# Side-chain swaps at a nanobody interface with a CARD protein

The starting design is a 122-residue nanobody that sits against helices and adjoining loops of a CARD domain-containing protein from Euacanthomorphacea.

Target sequence: LSCSPGTLNKHFVDKHRTALIQRVSTVPSLLDELLVRGVIKQEGYNTVMAQATSQAMMRELYKGPLNACGSSGKDIFYEILEELEPFLISDLKKL

Starting nanobody: QVQLQESGGGLVQAGDSLRLSCTTSGSVFRIYETGWFRQAPGEEREFGASITDDGIIYYADSVKGRFTISRDNAKNTVYLQMNSLKAEDTAVYYCAAQVRLSRGSRRKKNYWGQGTQVTVSS

In silico complex, binder last:
């Protein structure tokens, strides 16, 4: 099961999907880490990397690999975002 | 290429003050935001304070009114003045900065310092 019902909120990365799509700037670095940590496979990595803009990459990442990856994969995604985008993540936590 | 150096940590008693410094060195075109995060043992790293290149300042609720962030552009240094320190302020304090490395790069990149220990005893 990808997401458990019974929590009040979606996973943080799903809750803030729109803001993350618009504001994450270093998408290749993010994809490299997701691949290394096994959250996404090479095919997904290649598909996302083929997109022309950061926003398109992020949309493709959410549409494919992140839609499939379950809560533990999204936890890893969040950890990577905290390291790569600390100010963006801290800003989003206030909401 | 970019390095952040924290200093000023140490052991103090509750009620004391400390000033942390974060100096950015290396080849940067522009620094957009510099800030402080802290991590106590067994806890998640949390935001403390930050200052943008436009001078906008943010504080976490837990430190608002006690901590003051400031910047000295001549020294490429950001300071965190920590007053009225409490035992719960004990943590490793990390500096982070969002920079652009060159005029030709559109991408902003974030760098972390090594951390400095602040210990507040009662």
């Amino acid at each position: 099961l990808s997401c458990s019902p019974g929590t009040l909120n979606k996973h943080f990365v799903d809750k803030h999907r729109t803001a993350l799509i618009q504001r994450v700037s270093t998408v290749p670095s993010l994809l490299d880490e997701l691949l290394v940590r096994g959250v996404i496979k090479q095919e997904g990595y290649n598909t996302v990397m083929a997109q022309a803009t950061s926003q398109a990459m992020m949309r493709e990442l959410y549409k494919g690999p992140l839609n499939a990856c379950g809560s533990s994969g999204k936890d890893i995604f969040y950890e990577i975002l905290e390291e790569l985008e600390p100010f963006l993540i801290s800003d989003l936590k206030k909401l | 290429q970019v390095q952040l150096q924290e200093s000023g940590g140490g052991l103090v008693q509750a009620g004391d003050s400390l000033r942390l410094s974060c100096t950015t060195s290396g080849s940067v075109f522009r620094i957009y935001e510099t800030g402080w995060f802290r991590q106590a043992p067994g806890e998640e790293r949390e935001f403390g304070a930050s200052i943008t290149d436009d001078g906008i300042i943010y504080y976490a609720d837990s430190v608002k009114g006690r901590f003051t962030i400031s910047r000295d552009n001549a020294k490429n240094t950001v300071y965190l003045q920590m007053n009225s320190l409490k035992a719960e302020d004990t943590a490793v304090y990390y500096c982070a900065a969002q920079v652009r490395l060159s005029r030709g790069s559109r991408r902003k990149k974030n760098y972390w310092g090594q951390g400095t220990q602040v210990t507040v005893s009662s």

Numbering is sequential along each chain and follows no antibody scheme. Binder residues Glu33 (CDR1), Phe37 (framework), Ser50 (CDR2), Ala96 and Gln98 (both CDR3) surround target Phe87. Binder Phe37, Asn110 and Trp112 rest on target Pro86, and binder Phe47 on target Ser90. Binder Asn110 and Trp112 hydrogen-bond to the target backbone at Leu84 and Glu83, respectively, and the backbone of binder Lys108 bonds to target Ser25.

All structures and outcomes here are predictions from a structural model, unverified by measurement. Each step applies script-chosen swaps to the incumbent, the best design so far. Swapped residues always belong to the binder.

## The pocket around target Phe87 and its surroundings

Step 1 is Glu33Ile+Gly35Asn+Arg107Asn. In CDR1, Glu33 lies against target Phe87 and Gly35 grazes it, while Arg107 in CDR3 brushes target Ser25, Thr26 and Pro28. If we introduce these swaps, we see much looser predicted binding. No reliable pose emerges, so the contacts cannot single out a cause.

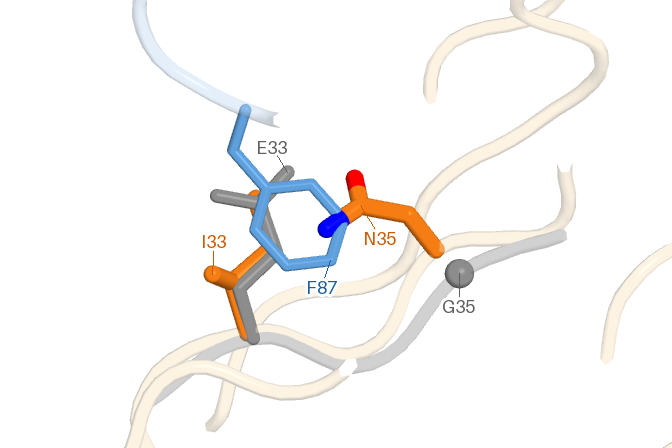
Glu33Ile and Gly35Asn overlaid on the incumbent's pose near target Phe87, with old side chains gray, new ones orange and target residues blue. In every panel, a dashed line is a polar contact in that particular model; the text goes by what most predictions agree on, which may be fewer bonds.

Step 2, Glu33Leu+Gly35Thr+Ser50Thr, changes three residues bordering target Phe87. Modelled with the target, this variant is seemingly a far weaker binder. Its placement is uncertain, and two branched threonines may leave the ring too little room.

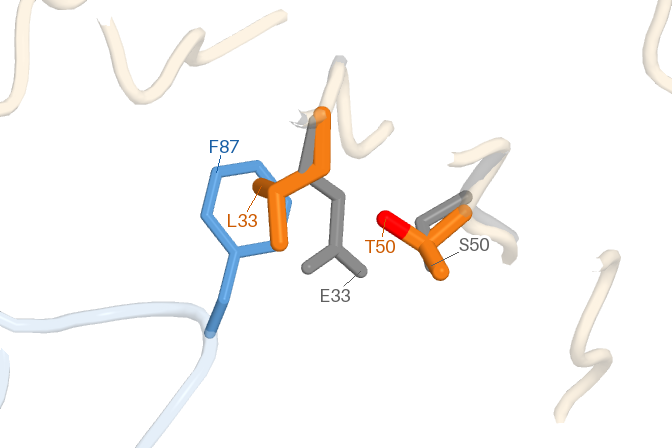
Glu33Leu and Ser50Thr overlaid on the incumbent's pose beside target Phe87.

Step 3, Gly35Phe+Arg107Leu, replaces light contacts with target Phe87 and the Ser25 region, respectively. The predicted effect on binding is strongly negative. The model finds no convincing pose, perhaps because the new ring occupies space that the target's ring needs.

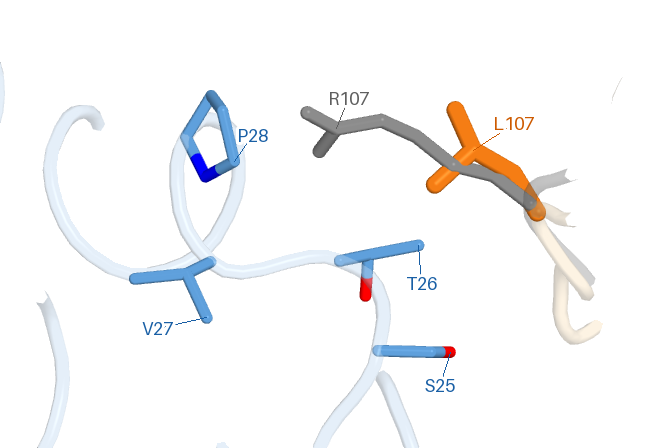
Arg107Leu overlaid on the incumbent's pose near target Ser25 to Pro28.

Step 4, Glu33Leu+Gly35Phe+Ala96Val, puts hydrophobic side chains at three positions touching target Phe87. With these swaps, the modelled association seems to deteriorate sharply. The binder sits differently: its Phe35 meets target Val36, its Leu33 skims target Glu33, Val36 and Arg37, and its Val96 has no lasting contact. Filling the pocket plausibly displaces target Phe87.

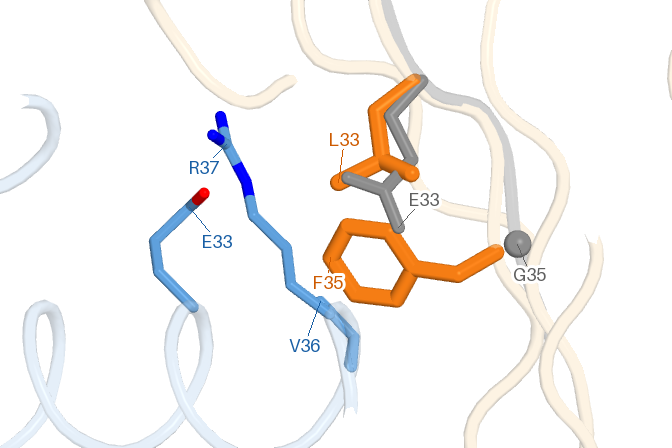
Glu33Leu and Gly35Phe near target Glu33, Val36 and Arg37, with the old binder overlaid on the new pose.

Step 5 is Thr34Asp+Tyr58Gly+Gln98Val. Gln98 rests on target Phe87, Thr34 just reaches it, and Tyr58 in CDR2 grazes target Lys94. In summary, the prediction is a large setback. No pose is dependable, and a charge introduced beside the pocket is one possible cause.

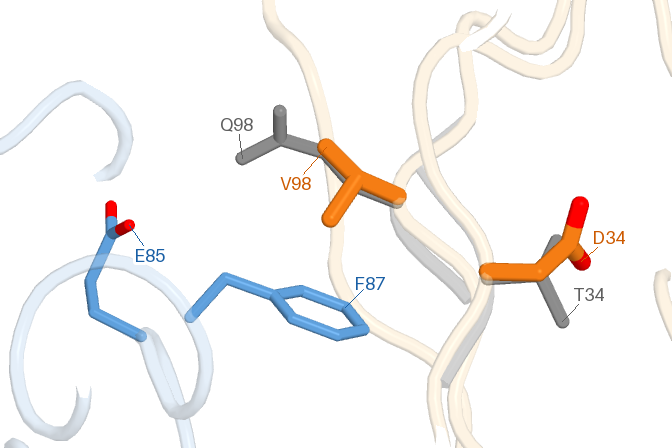
Gln98Val and Thr34Asp overlaid on the incumbent's pose near target Glu85 and Phe87.

Step 6, Ser50Phe+Tyr58Arg, alters the CDR2 residues next to target Phe87 and Lys94. The mutant is classed as strongly affinity-reducing in the prediction. It has no trustworthy pose, and, as in step 2, a larger residue at position 50 may crowd the pocket.

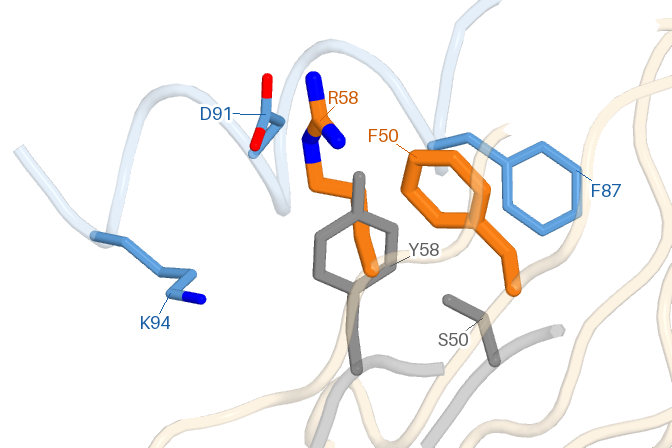
Ser50Phe and Tyr58Arg with target Phe87, Asp91 and Lys94.

Step 7, Gly35Leu+Tyr58Asp, replaces glancing contacts with the same two target residues. If we make these swaps, the expected result is far looser binding. The binder cannot be placed with confidence, which again suggests little room at position 35.

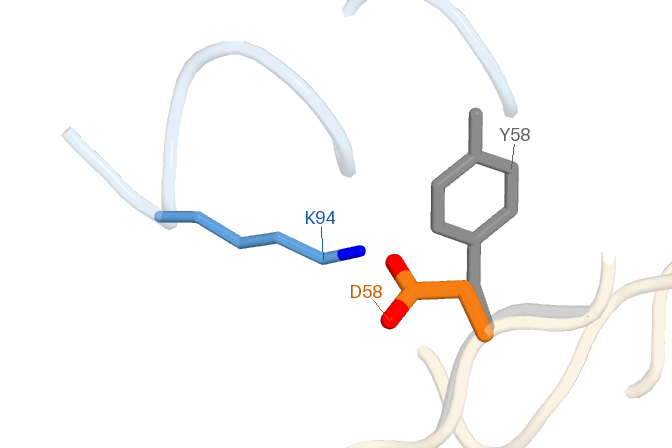
Tyr58Asp overlaid on the incumbent's pose beside target Lys94.

Step 8 is Thr34Ala+Ser105Asn. Thr34 skims target Phe87, and Ser105 in CDR3 has no persistent target contact. Modelled in complex, the variant is seemingly a stronger binder, and it becomes the incumbent. Ala34 still only skims the ring, Asn105 finds no steady partner, and binder Asn110 loses its bond to target Leu84. The contacts do not explain the gain.

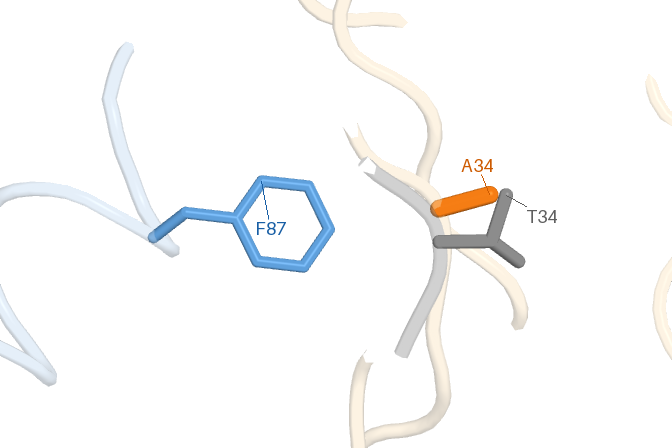
Thr34Ala beside target Phe87.

## Target Pro86 and the pocket rim

Step 9, Glu33Met+Ala96Tyr+Asn110Tyr, changes two residues lying against target Phe87 and, in Asn110, one against target Pro86. The computed effect on binding is strongly negative. No clear pose results, possibly because two tyrosines overfill a close-fitting surface.

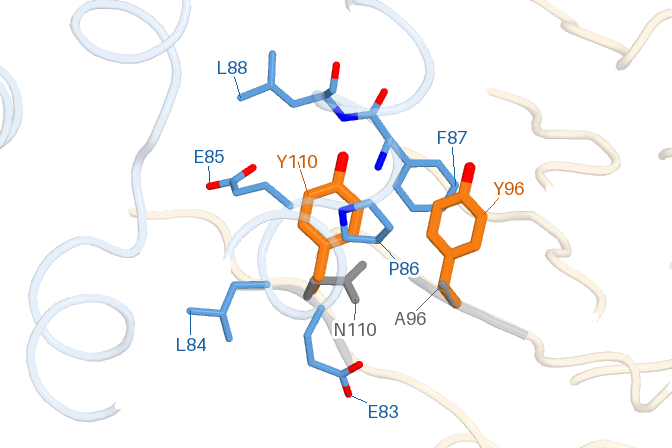
Asn110Tyr and Ala96Tyr overlaid on the incumbent's pose along target Glu83 to Leu88.

Step 10 is Tyr58Asp+Asn110Gln. Tyr58 brushes target Lys94, and Asn110 sits on target Pro86. With this pair, the predicted association seems to deteriorate. Asp58 forms a salt bridge with target Lys94 but also approaches target Asp91. Gln110 covers target Leu84 and Pro86, and binder Gln98 gains a hydrogen bond to target Glu85. Repulsion between the aspartates may outweigh these additions.

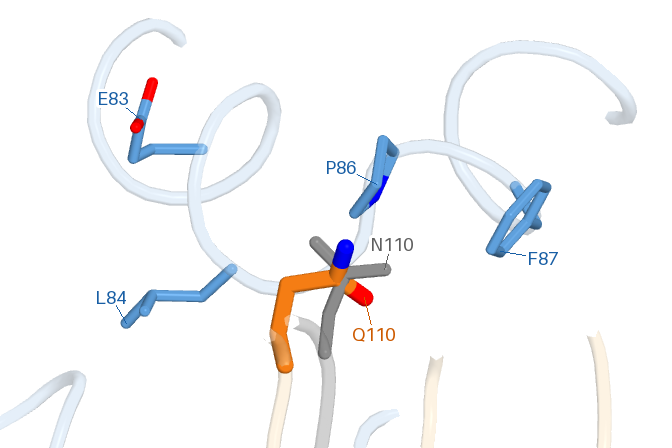
Asn110Gln with target Glu83, Leu84, Pro86 and Phe87.

Step 11, Ala34Val+Gly35Pro+Ala96Met, enlarges three small residues bordering target Phe87. The prediction amounts to a major setback. No reliable pose is found; proline may distort the binder's strand, and methionine may obstruct the pocket.

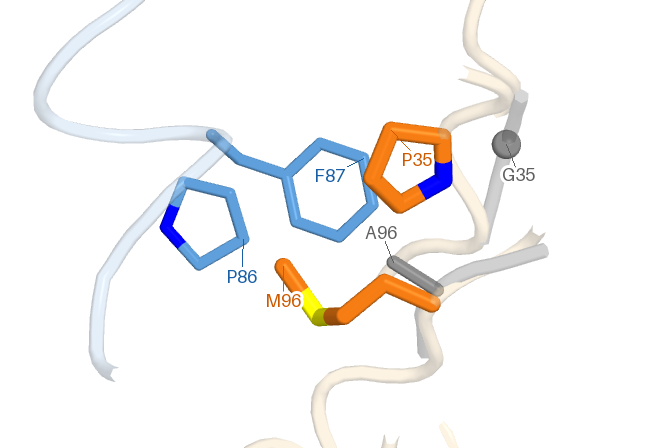
Ala96Met and Gly35Pro overlaid on the incumbent's pose near target Pro86 and Phe87.

Step 12 is Glu33Phe+Ala96Leu+Ala97Asp. Glu33 and Ala96 press against target Phe87, which Ala97 scarcely reaches. The predicted classification is strongly affinity-reducing. The pose is unresolved, with added bulk and a possibly buried aspartate both plausible causes.

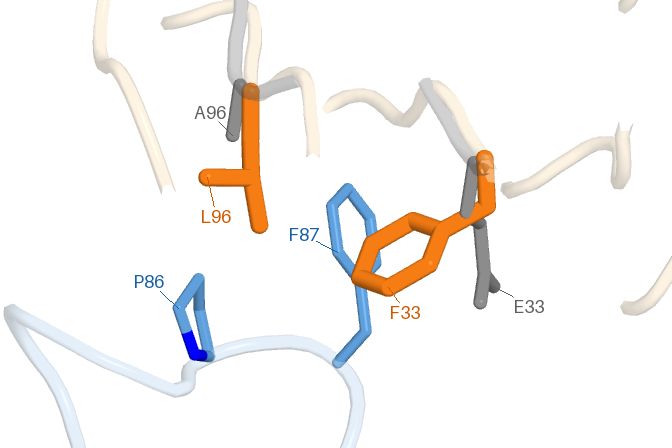
Glu33Phe and Ala96Leu overlaid on the incumbent's pose near target Pro86 and Phe87.

## The target's Ser25 loop and neighbouring surface

Step 13, Arg107Leu+Lys108Tyr+Lys109His, replaces a basic stretch of CDR3. In the incumbent, Arg107 hydrogen-bonds to the backbone of target Ser25, Lys108 grazes target Ser25 and Thr26, and Lys109 grazes Thr26. Introducing these swaps gives much looser predicted binding. Leu107 only brushes target Ser25, which now bonds to the Tyr108 backbone. Binder Asn110 regains its bond to target Leu84, but binder Trp112 loses its bond to target Glu83. Removing positive charge may be costly at a site with several acidic residues.

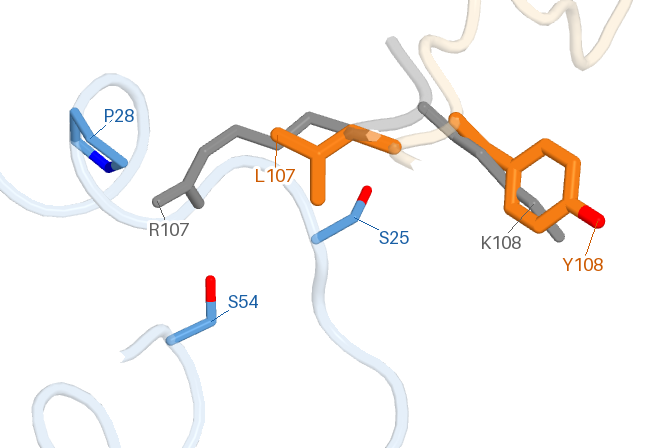
Lys108Tyr and Arg107Leu with target Ser25, Pro28 and Ser54.

Step 14, Arg107Tyr+Lys108Phe, makes the two residues at target Ser25 aromatic and keeps Lys109. The modelled variant is seemingly a far weaker binder. The contacts rearrange much as in step 13, with an extra bond from binder Asn110 to target Glu85. Both steps remove Arg107 and put a ring at position 108, so either change could be responsible.

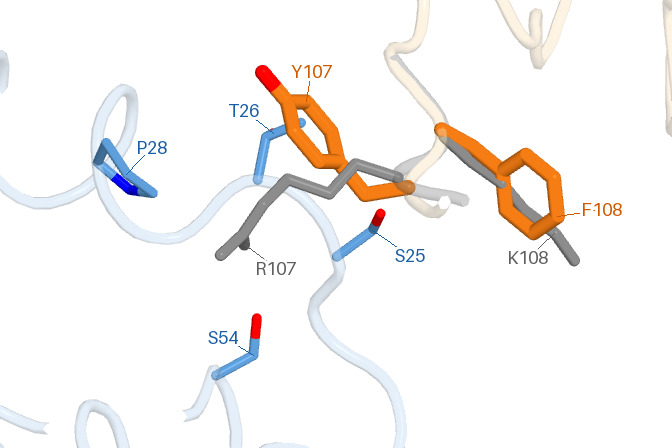
Arg107Tyr and Lys108Phe with target Ser25, Thr26, Pro28 and Ser54.

Step 15 is Tyr32Gly+Lys108Val+Asn110Val. Tyr32 in CDR1 has no stable target contact, Lys108 skims target Ser25 and Thr26, and Asn110 rests on target Pro86. The predicted effect on binding is positive, and all three swaps join the incumbent.

The pose shifts. Val108 lies against target Thr26 and bonds through its backbone to target Ser29, while Val110 covers target Leu84 and Pro86. Binder Phe47 gains contact with target Phe87, and binder Tyr58 with target Arg23. In exchange, target Glu83 loses a salt bridge with binder Arg45 and its bond to binder Trp112. Binder Gln98 no longer lies against target Phe87, and binder Glu33 nears the like charge of target Glu85. Compact valines may fit here better than the larger residues tried earlier, although no swap is tested alone.

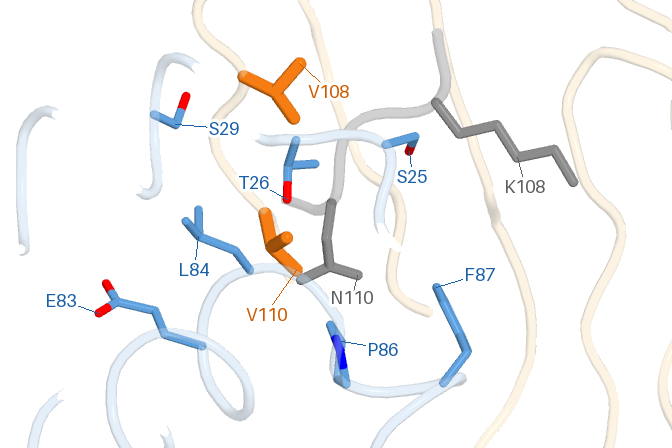
Asn110Val and Lys108Val with target residues including Thr26, Ser29, Leu84 and Pro86.

Step 16 is Glu33Ser+Ala34Ile+Tyr58Trp. Glu33 sits on target Phe87 near Glu85, Ala34 grazes that ring, and Tyr58 leans on target Arg23. With these swaps, the computed association seems to deteriorate greatly. The new residues keep the same packing partners and the like-charge pairing disappears, but the pose moves. Binder Glu46 gains a salt bridge with target Lys94. Binder Gln98 replaces binder Phe37 on target Pro86 and loses its bonds to target Leu84 and Glu85. Extra bulk at position 34 or 58 may drive this shift.

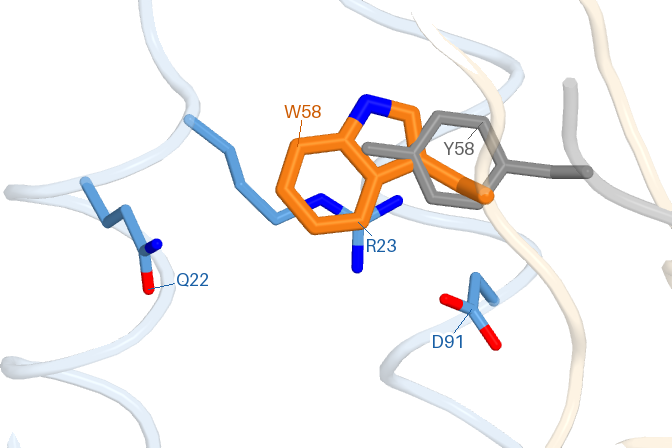
Tyr58Trp with target Gln22, Arg23 and Asp91.

## The whole interface

The best design comes from step 15 and carries Tyr32Gly+Thr34Ala+Ser105Asn+Lys108Val+Asn110Val. It is predicted to bind far better than the start, with a confidently modelled interface.

Final nanobody: QVQLQESGGGLVQAGDSLRLSCTTSGSVFRIGEAGWFRQAPGEEREFGASITDDGIIYYADSVKGRFTISRDNAKNTVYLQMNSLKAEDTAVYYCAAQVRLSRGNRRVKVYWGQGTQVTVSS

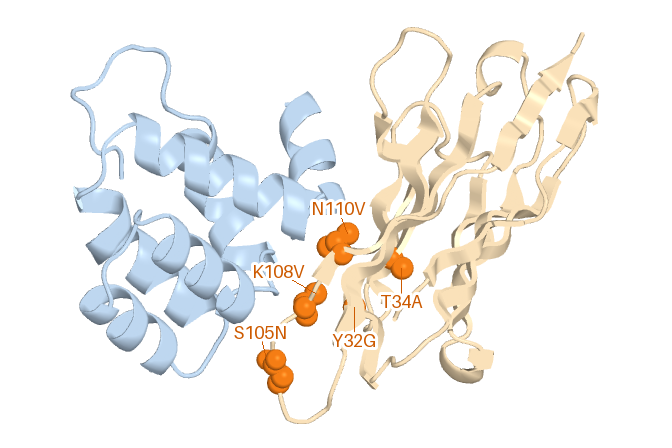
The final complex, with the target pale blue, the binder pale orange and side chains that differ from the start as orange spheres.

The predictions favor an open pocket for target Phe87, lined by binder Glu33, aromatic Phe37 and Phe47, and small Gly35, Ser50 and Ala96. Beside it, they favor hydrophobic cover for target Pro86 from binder Phe37, Val110 and Trp112, with polar Gln98 bonding to target Leu84 and Glu85. At the second patch, compact binder Val108 meets target Thr26, and binder Tyr58 rests on target Arg23. Binder Arg106 and Arg107 lie on target Pro28, and Arg107 adds a salt bridge to target Asp32 and a hydrogen bond to target Tyr45.

The predictions disfavor enlarging binder positions 35, 50 or 96, placing rings at 108 or 110, and replacing Glu33, Tyr58 or Arg107. Each of these cautions is an inference from swaps made in combination.